# Side-chain chemistry of a minibinder against a bacterial B3/B4 tRNA-binding domain-containing protein

The site on this bacterial B3/B4 tRNA-binding domain-containing protein posed a mixed chemical problem. Its helices placed carboxylates beside nonpolar side chains, while its loops presented both hydrophobic residues and polar backbone. A binder had to cover this surface while compensating any polar groups it took out of water.

Target sequence: MFEILHFRKSEKILSNKNLLEDVQATMQYIDDVLTGALYTRELLRMALDEMDWTGDIDSMRIIENRRYMYKGVKRGVAIDGNVSAYEYILEGLVRLQIGYDKRRIEAGILIVNSKRSDKSPLGTTADLIKAEIETLYPTIHLPVAVCLISTGEPILFDEEGNPYGSVSVSKDDNPAVEKATQG

Starting minibinder, 69 residues: SIEEQLKKAKKELKKLKKKFNIDVTETRKKIKKNGSDDELVAAFKALARKGMRAIVKLNQKIQQLQQQL

The two are predicted to dock like this:
Amino acid sequence: MFEILHFRKSEKILSNKNLLEDVQATMQYIDDVLTGALYTRELLRMALDEMDWTGDIDSMRIIENRRYMYKGVKRGVAIDGNVSAYEYILEGLVRLQIGYDKRRIEAGILIVNSKRSDKSPLGTTADLIKAEIETLYPTIHLPVAVCLISTGEPILFDEEGNPYGSVSVSKDDNPAVEKATQG
Amino acid sequence: SIEEQLKKAKKELKKLKKKFNIDVTETRKKIKKNGSDDELVAAFKALARKGMRAIVKLNQKIQQLQQQL
């Protein structure tokens, strides 16, 4: 399931660009595909590509002639973020604000995870996002739509393709899991 | 009935998502084992696109059935 929160007149800007339905459809696509999925980072990028958010390489740069890239751009609006951790919210907002201040984008869309599983720490909520955006003003002041998504737990399975129940994985036993949650 | 069709479509969606997770996991194991090969990466992307599009299409059918209730 997902929720879209509009800040600083982002809804009006998206509507004027005929993007409001595109954003709704993009989030529905992402919700459909990522719920219960494995490899959600790769699938997120592929879903954005399927929804035509992959622009040319120059249009996706945050800063001219630098390697910092948004995950997608459409009609002067960048889409970014991930489904991994709450801490990425500040980084994502800063990345969008930089492009806005440099007049490379007119608005941003930030995808964040509202984590609600034992393996994913309690994520953000609509109220926490509203408080964060107001606390970060005026440093973060761009028109931005924050898209909260809950992917749930991935479906785990045995060698014959039968799903297991929840599998306990220690950070000490799997450094890749710890690294993925930080990235 | 619409309710029966909806229950069937939701059950099909769960099966499709299970199959999708199996298929992408098997393909990722091949890429990890053999290294990054352009053909294997392209095969993974093609498989994932096909699975994603199928999931979305079935969800659209479920939404249409829900509107008829």

All structures and binding effects described here were computed, and none was measured. Target residues are labelled as such; all others belong to the binder.

## Step 1: K18Y/R49W

K18Y/R49W was expected to reduce affinity relative to the start. On helix 1, K18 had only grazed target P163, whereas tyrosine lay against target I155 through D158 and Y164. On helix 2, tryptophan preserved the packing of R49 against target M46 and E50 but lost its salt bridges to target D49 and E50. That loss may have outweighed the added packing, although neither mutation was tested alone.

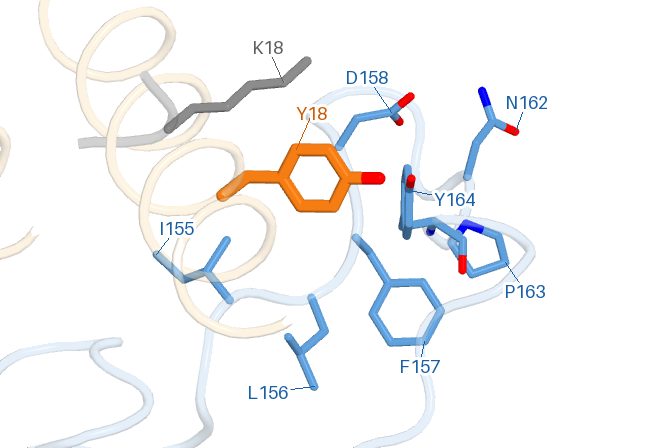
K18Y beside target I155 through D158 and Y164, with the old side chain gray, the new one orange and target residues blue. Here and below, any dashes link polar atoms that lie close in one sampled model; a bond that most other predictions lack is treated as absent in the text.

## Step 2: I22A/R49M

The I22A/R49M variant was predicted to bind more weakly. Alanine still touched target F157, though with less nonpolar surface to offer than isoleucine. Methionine, like tryptophan, retained the packing at position 49 without the salt bridges, suggesting that packing alone served this acidic patch poorly.

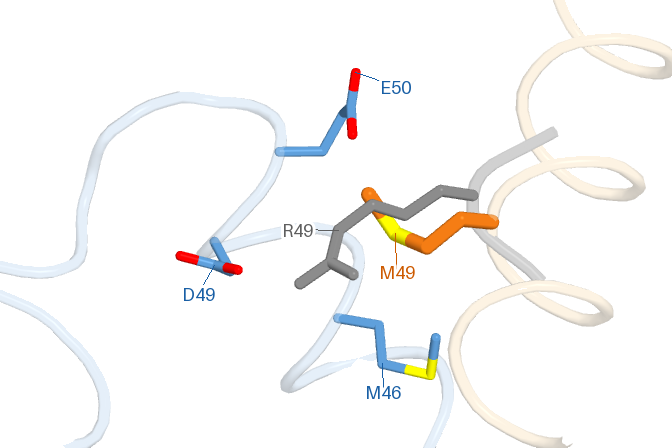
R49M beside target M46, D49 and E50.

## Step 3: N21D/R49K

N21D/R49K was predicted to be severely damaging. N21 had hydrogen-bonded to the backbone of target G36 and L38; aspartate, which lacks the amide donor, hardly met that loop. Lysine kept the positive charge at position 49 and touched target E50, yet formed neither salt bridge. Either loss could have contributed.

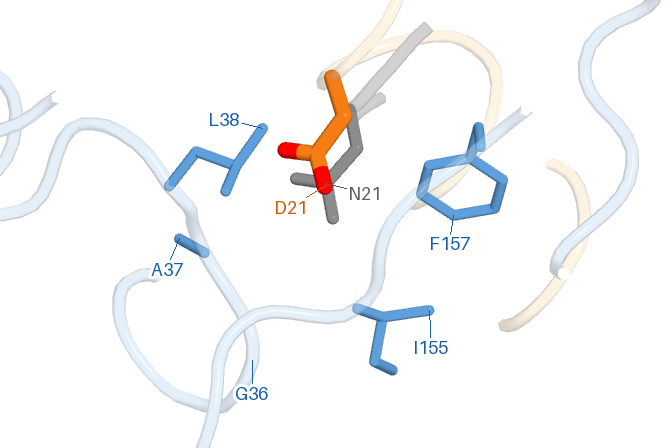
N21D beside target G36, A37 and L38.

## Step 4: R49Y/V56I

R49Y/V56I was expected to reduce affinity sharply. It removed the cation facing target D49 and E50 and enlarged the valine that had rested on target Y29. The variant could not be placed reliably, so its contacts offered no explanation.

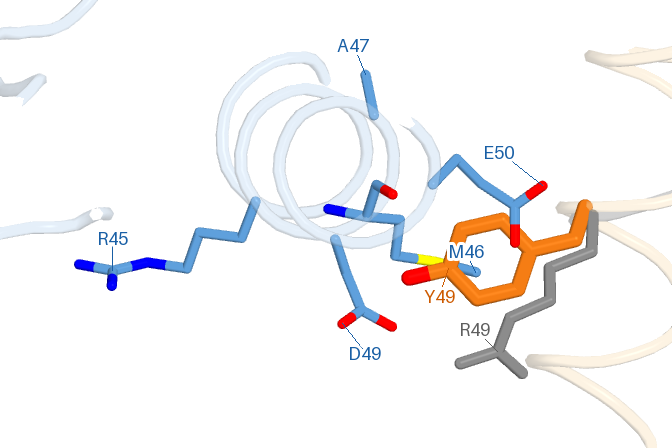
R49Y, laid onto the earlier design's pose, near target M46, D49 and E50.

## Step 5: N21V/R49K

Much weaker binding was predicted for N21V/R49K, leaving the start as the running best. No dependable binding geometry emerged. Valine cannot form the side-chain hydrogen bonds of asparagine, a plausible cost, but R49K again confounded the comparison.

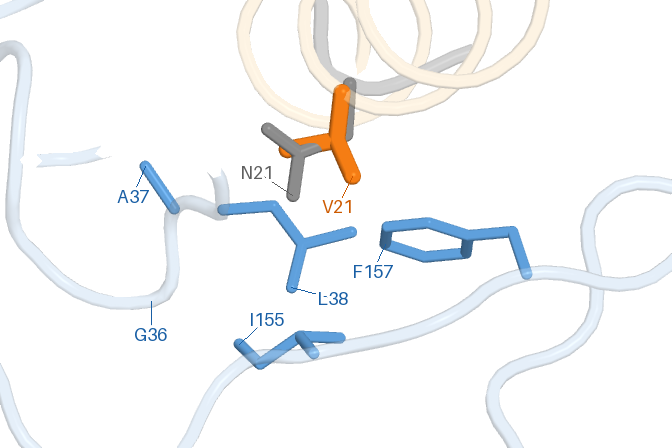
N21V with target G36, A37 and L38.

## Step 6: K14L/K18A

K14L/K18A was predicted to be advantageous and became the running best. K14 had lacked a stable partner, and K18 had only brushed target P163. Leucine now packed against target I155 and P163, alanine sat against target I155, L156 and F157, and the neighbouring K15 reached target P163. Nonpolar side chains probably suited this hydrophobic loop better than lysines, whose charges are costly to bury.

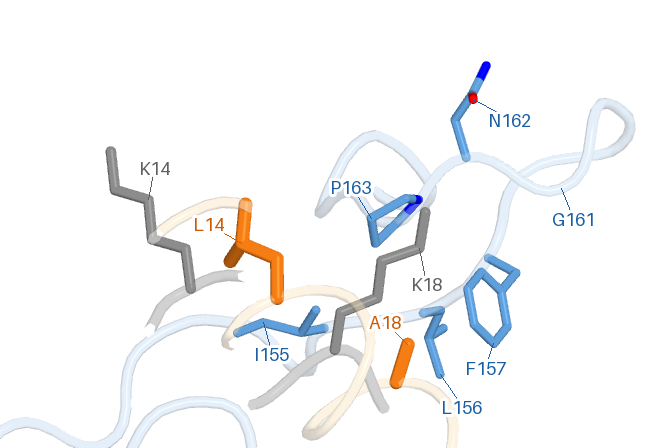
K14L/K18A beside target I155, L156, F157 and P163.

## Step 7: K15Y/Q63R

K15Y/Q63R was expected to enhance affinity further and was carried forward into the running best. Position 15 exchanged a lysine contact with target P163 for tyrosine packing against target F157. On helix 2, Q63 had scarcely reached target Q28, whereas arginine lay against it and formed a salt bridge with target D32. The gain could have come from the aromatic contact, the ion pair or both.

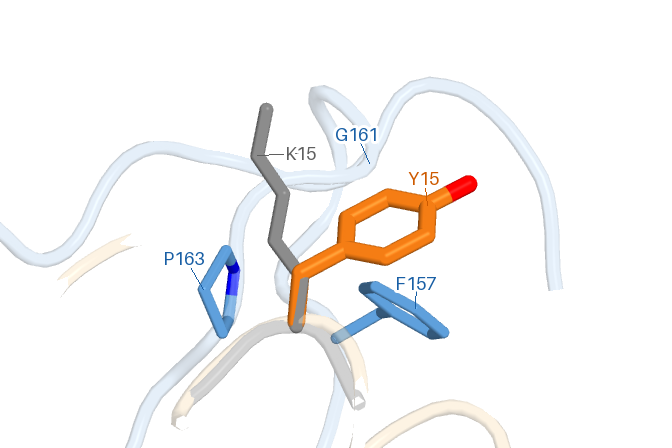
K15Y near target F157, G161 and P163, with the old binder laid onto the new pose.

## Step 8: T25S/R28K

T25S/R28K was predicted to be tolerated, without benefit, and was not retained. Serine packed against target Y39, which threonine had only skimmed. Lysine reproduced both the packing of R28 on target Y39 and its salt bridge to target E42, consistent with the neutral result.

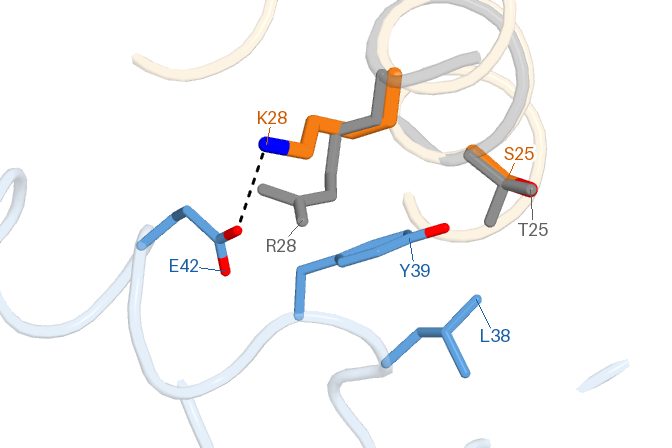
T25S/R28K beside target L38, Y39 and E42.

## Step 9: L14M/I22L

L14M/I22L left predicted affinity about the same, and the running best stood. Methionine kept the contacts with target I155 and P163 while trading target V169 for target Y164. Leucine replaced isoleucine against target F157. Both positions apparently accepted a similarly sized hydrophobic residue.

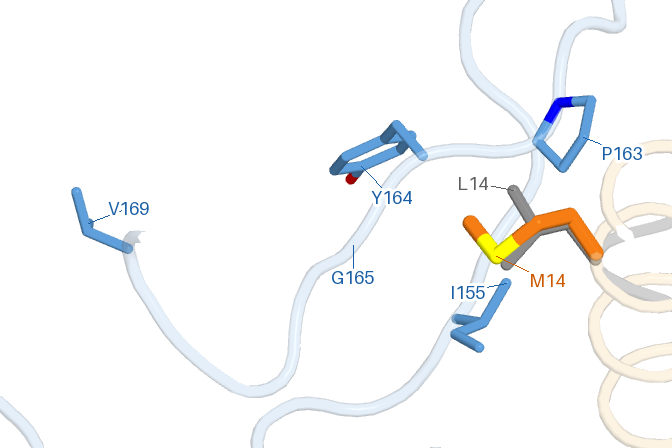
L14M among target I155, P163, Y164 and V169.

## Step 10: R28K/N59S

R28K/N59S was predicted to be neutral and was set aside. Lysine again preserved the interactions with target Y39 and E42, while serine, like asparagine, offered a small polar side chain to target D32.

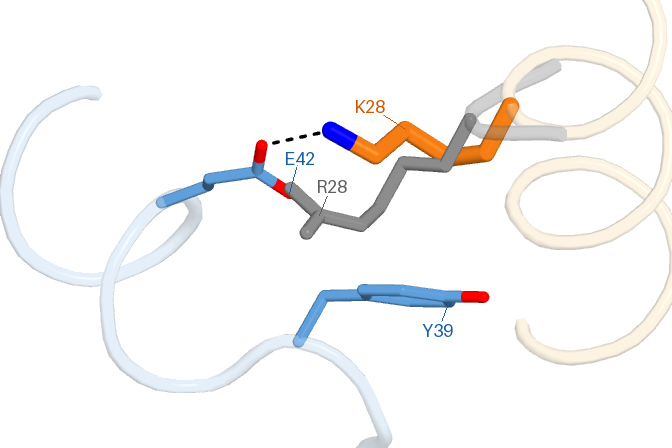
R28K beside target Y39 and E42.

## Step 11: I55H/V56D

I55H/V56D was predicted to bind far more weakly than the running best. Histidine packed against target V33, with which isoleucine had made only marginal contact. Aspartate remained against target Y29, as valine had been, but brought a negative charge close to target D32. Repulsion and desolvation of the carboxylate were likely causes, although histidine could have shared the cost.

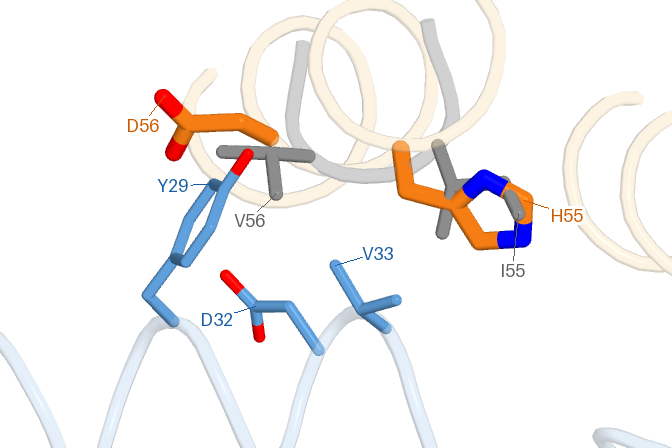
I55H/V56D beside target Y29, D32 and V33.

## Step 12: E3R/R28K

No appreciable change in affinity was expected from E3R/R28K, which was not kept. Position 3 made no persistent contact with either charge, and K28 once more paired with target E42 while resting on target Y39.

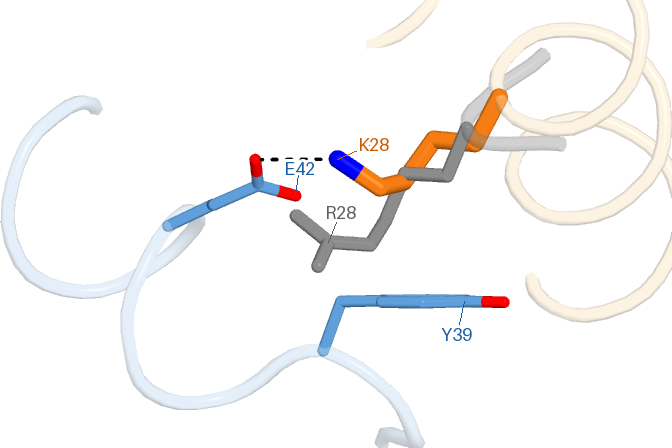
R28K with target Y39 and E42.

## Step 13: F44L/K45L

F44L/K45L was predicted to be tolerated but did not displace the running best. L44 lost the contact that phenylalanine had made with target E42, while L45 maintained the packing of lysine against target M46. Neither the ring nor the charge appeared essential.

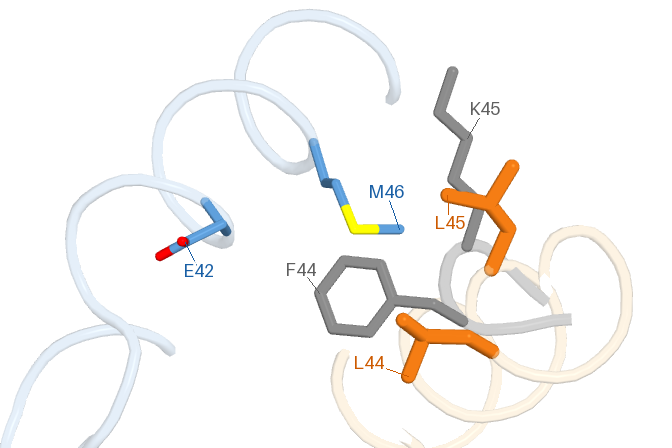
F44L/K45L near target E42 and M46.

## Step 14: R28Y/F44L

The R28Y/F44L variant was predicted to bind about as tightly as the running best and was not adopted. Tyrosine packed against target Y39 and E42 without the salt bridge of arginine, and L44 only grazed target M46. The ion pair at position 28 thus seemed dispensable, or replaceable by aromatic packing.

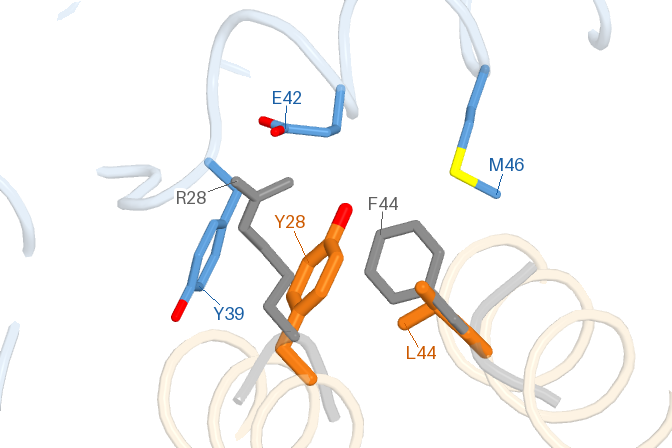
R28Y/F44L near target Y39, E42 and M46.

## Step 15: F20S/N59R

F20S/N59R was expected to reduce affinity and was discarded. Arginine added a salt bridge to target D32, which asparagine had simply touched. However, serine lost the packing of F20 against target L43, and K19 parted from target F157. The lost nonpolar contacts may have mattered more than the new ion pair.

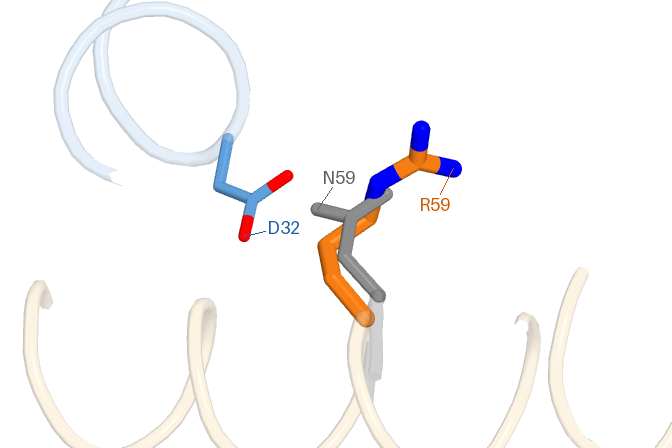
N59R beside target D32.

## Step 16: L14V/F20Y

L14V/F20Y was predicted to be damaging and was not retained. Leucine had spanned target I155, P163 and V169, but the shorter valine reached only the proline. Tyrosine preserved the contact of F20 with target L43, making position 14 the likelier cause, though a penalty for the added hydroxyl could not be excluded.

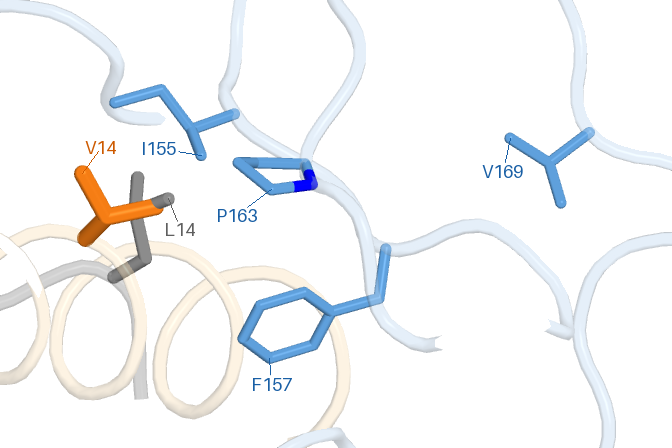
L14V near target I155, F157, P163 and V169.

## The design carrying K14L/K15Y/K18A/Q63R

The overall best combined steps 6 and 7. Its interface was modelled with confidence, and it was predicted to bind far more tightly than the start.

Final sequence: SIEEQLKKAKKELLYLKAKFNIDVTETRKKIKKNGSDDELVAAFKALARKGMRAIVKLNQKIRQLQQQL

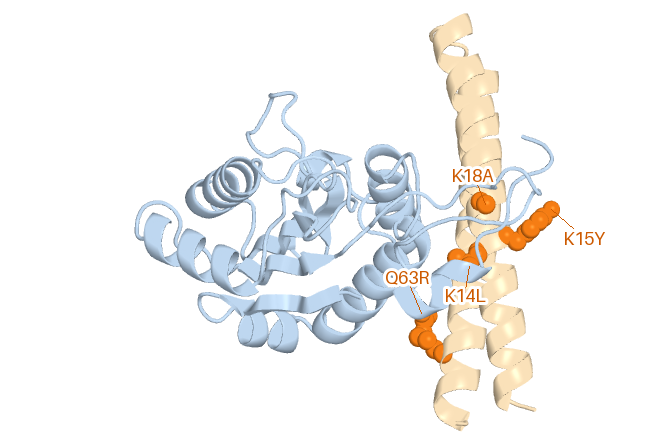
The final complex, with the target pale blue, the binder pale orange and the K14L/K15Y/K18A/Q63R side chains as orange spheres.

Because mutations came in pairs, preferences at single positions remained inferences. On helix 1, the predictions favored a nonpolar face toward the target loop bearing I155, F157 and P163: leucine or methionine at 14, tyrosine at 15, alanine at 18, and isoleucine or leucine at 22. They also favored keeping F20 against target L43 and the N21 amide against the target backbone.

On helix 2, they favored arginine at 49 for target D49 and E50, arginine at 63 for target D32, and valine at 56 against target Y29. M52 and R53 supplied further packing and charge pairing but were never varied, while positions 3, 25, 28, 44 and 45 accepted the substitutions tried. The predictions argued against shortening L14 or F20, replacing N21 or R49, and placing a carboxylate beside target D32.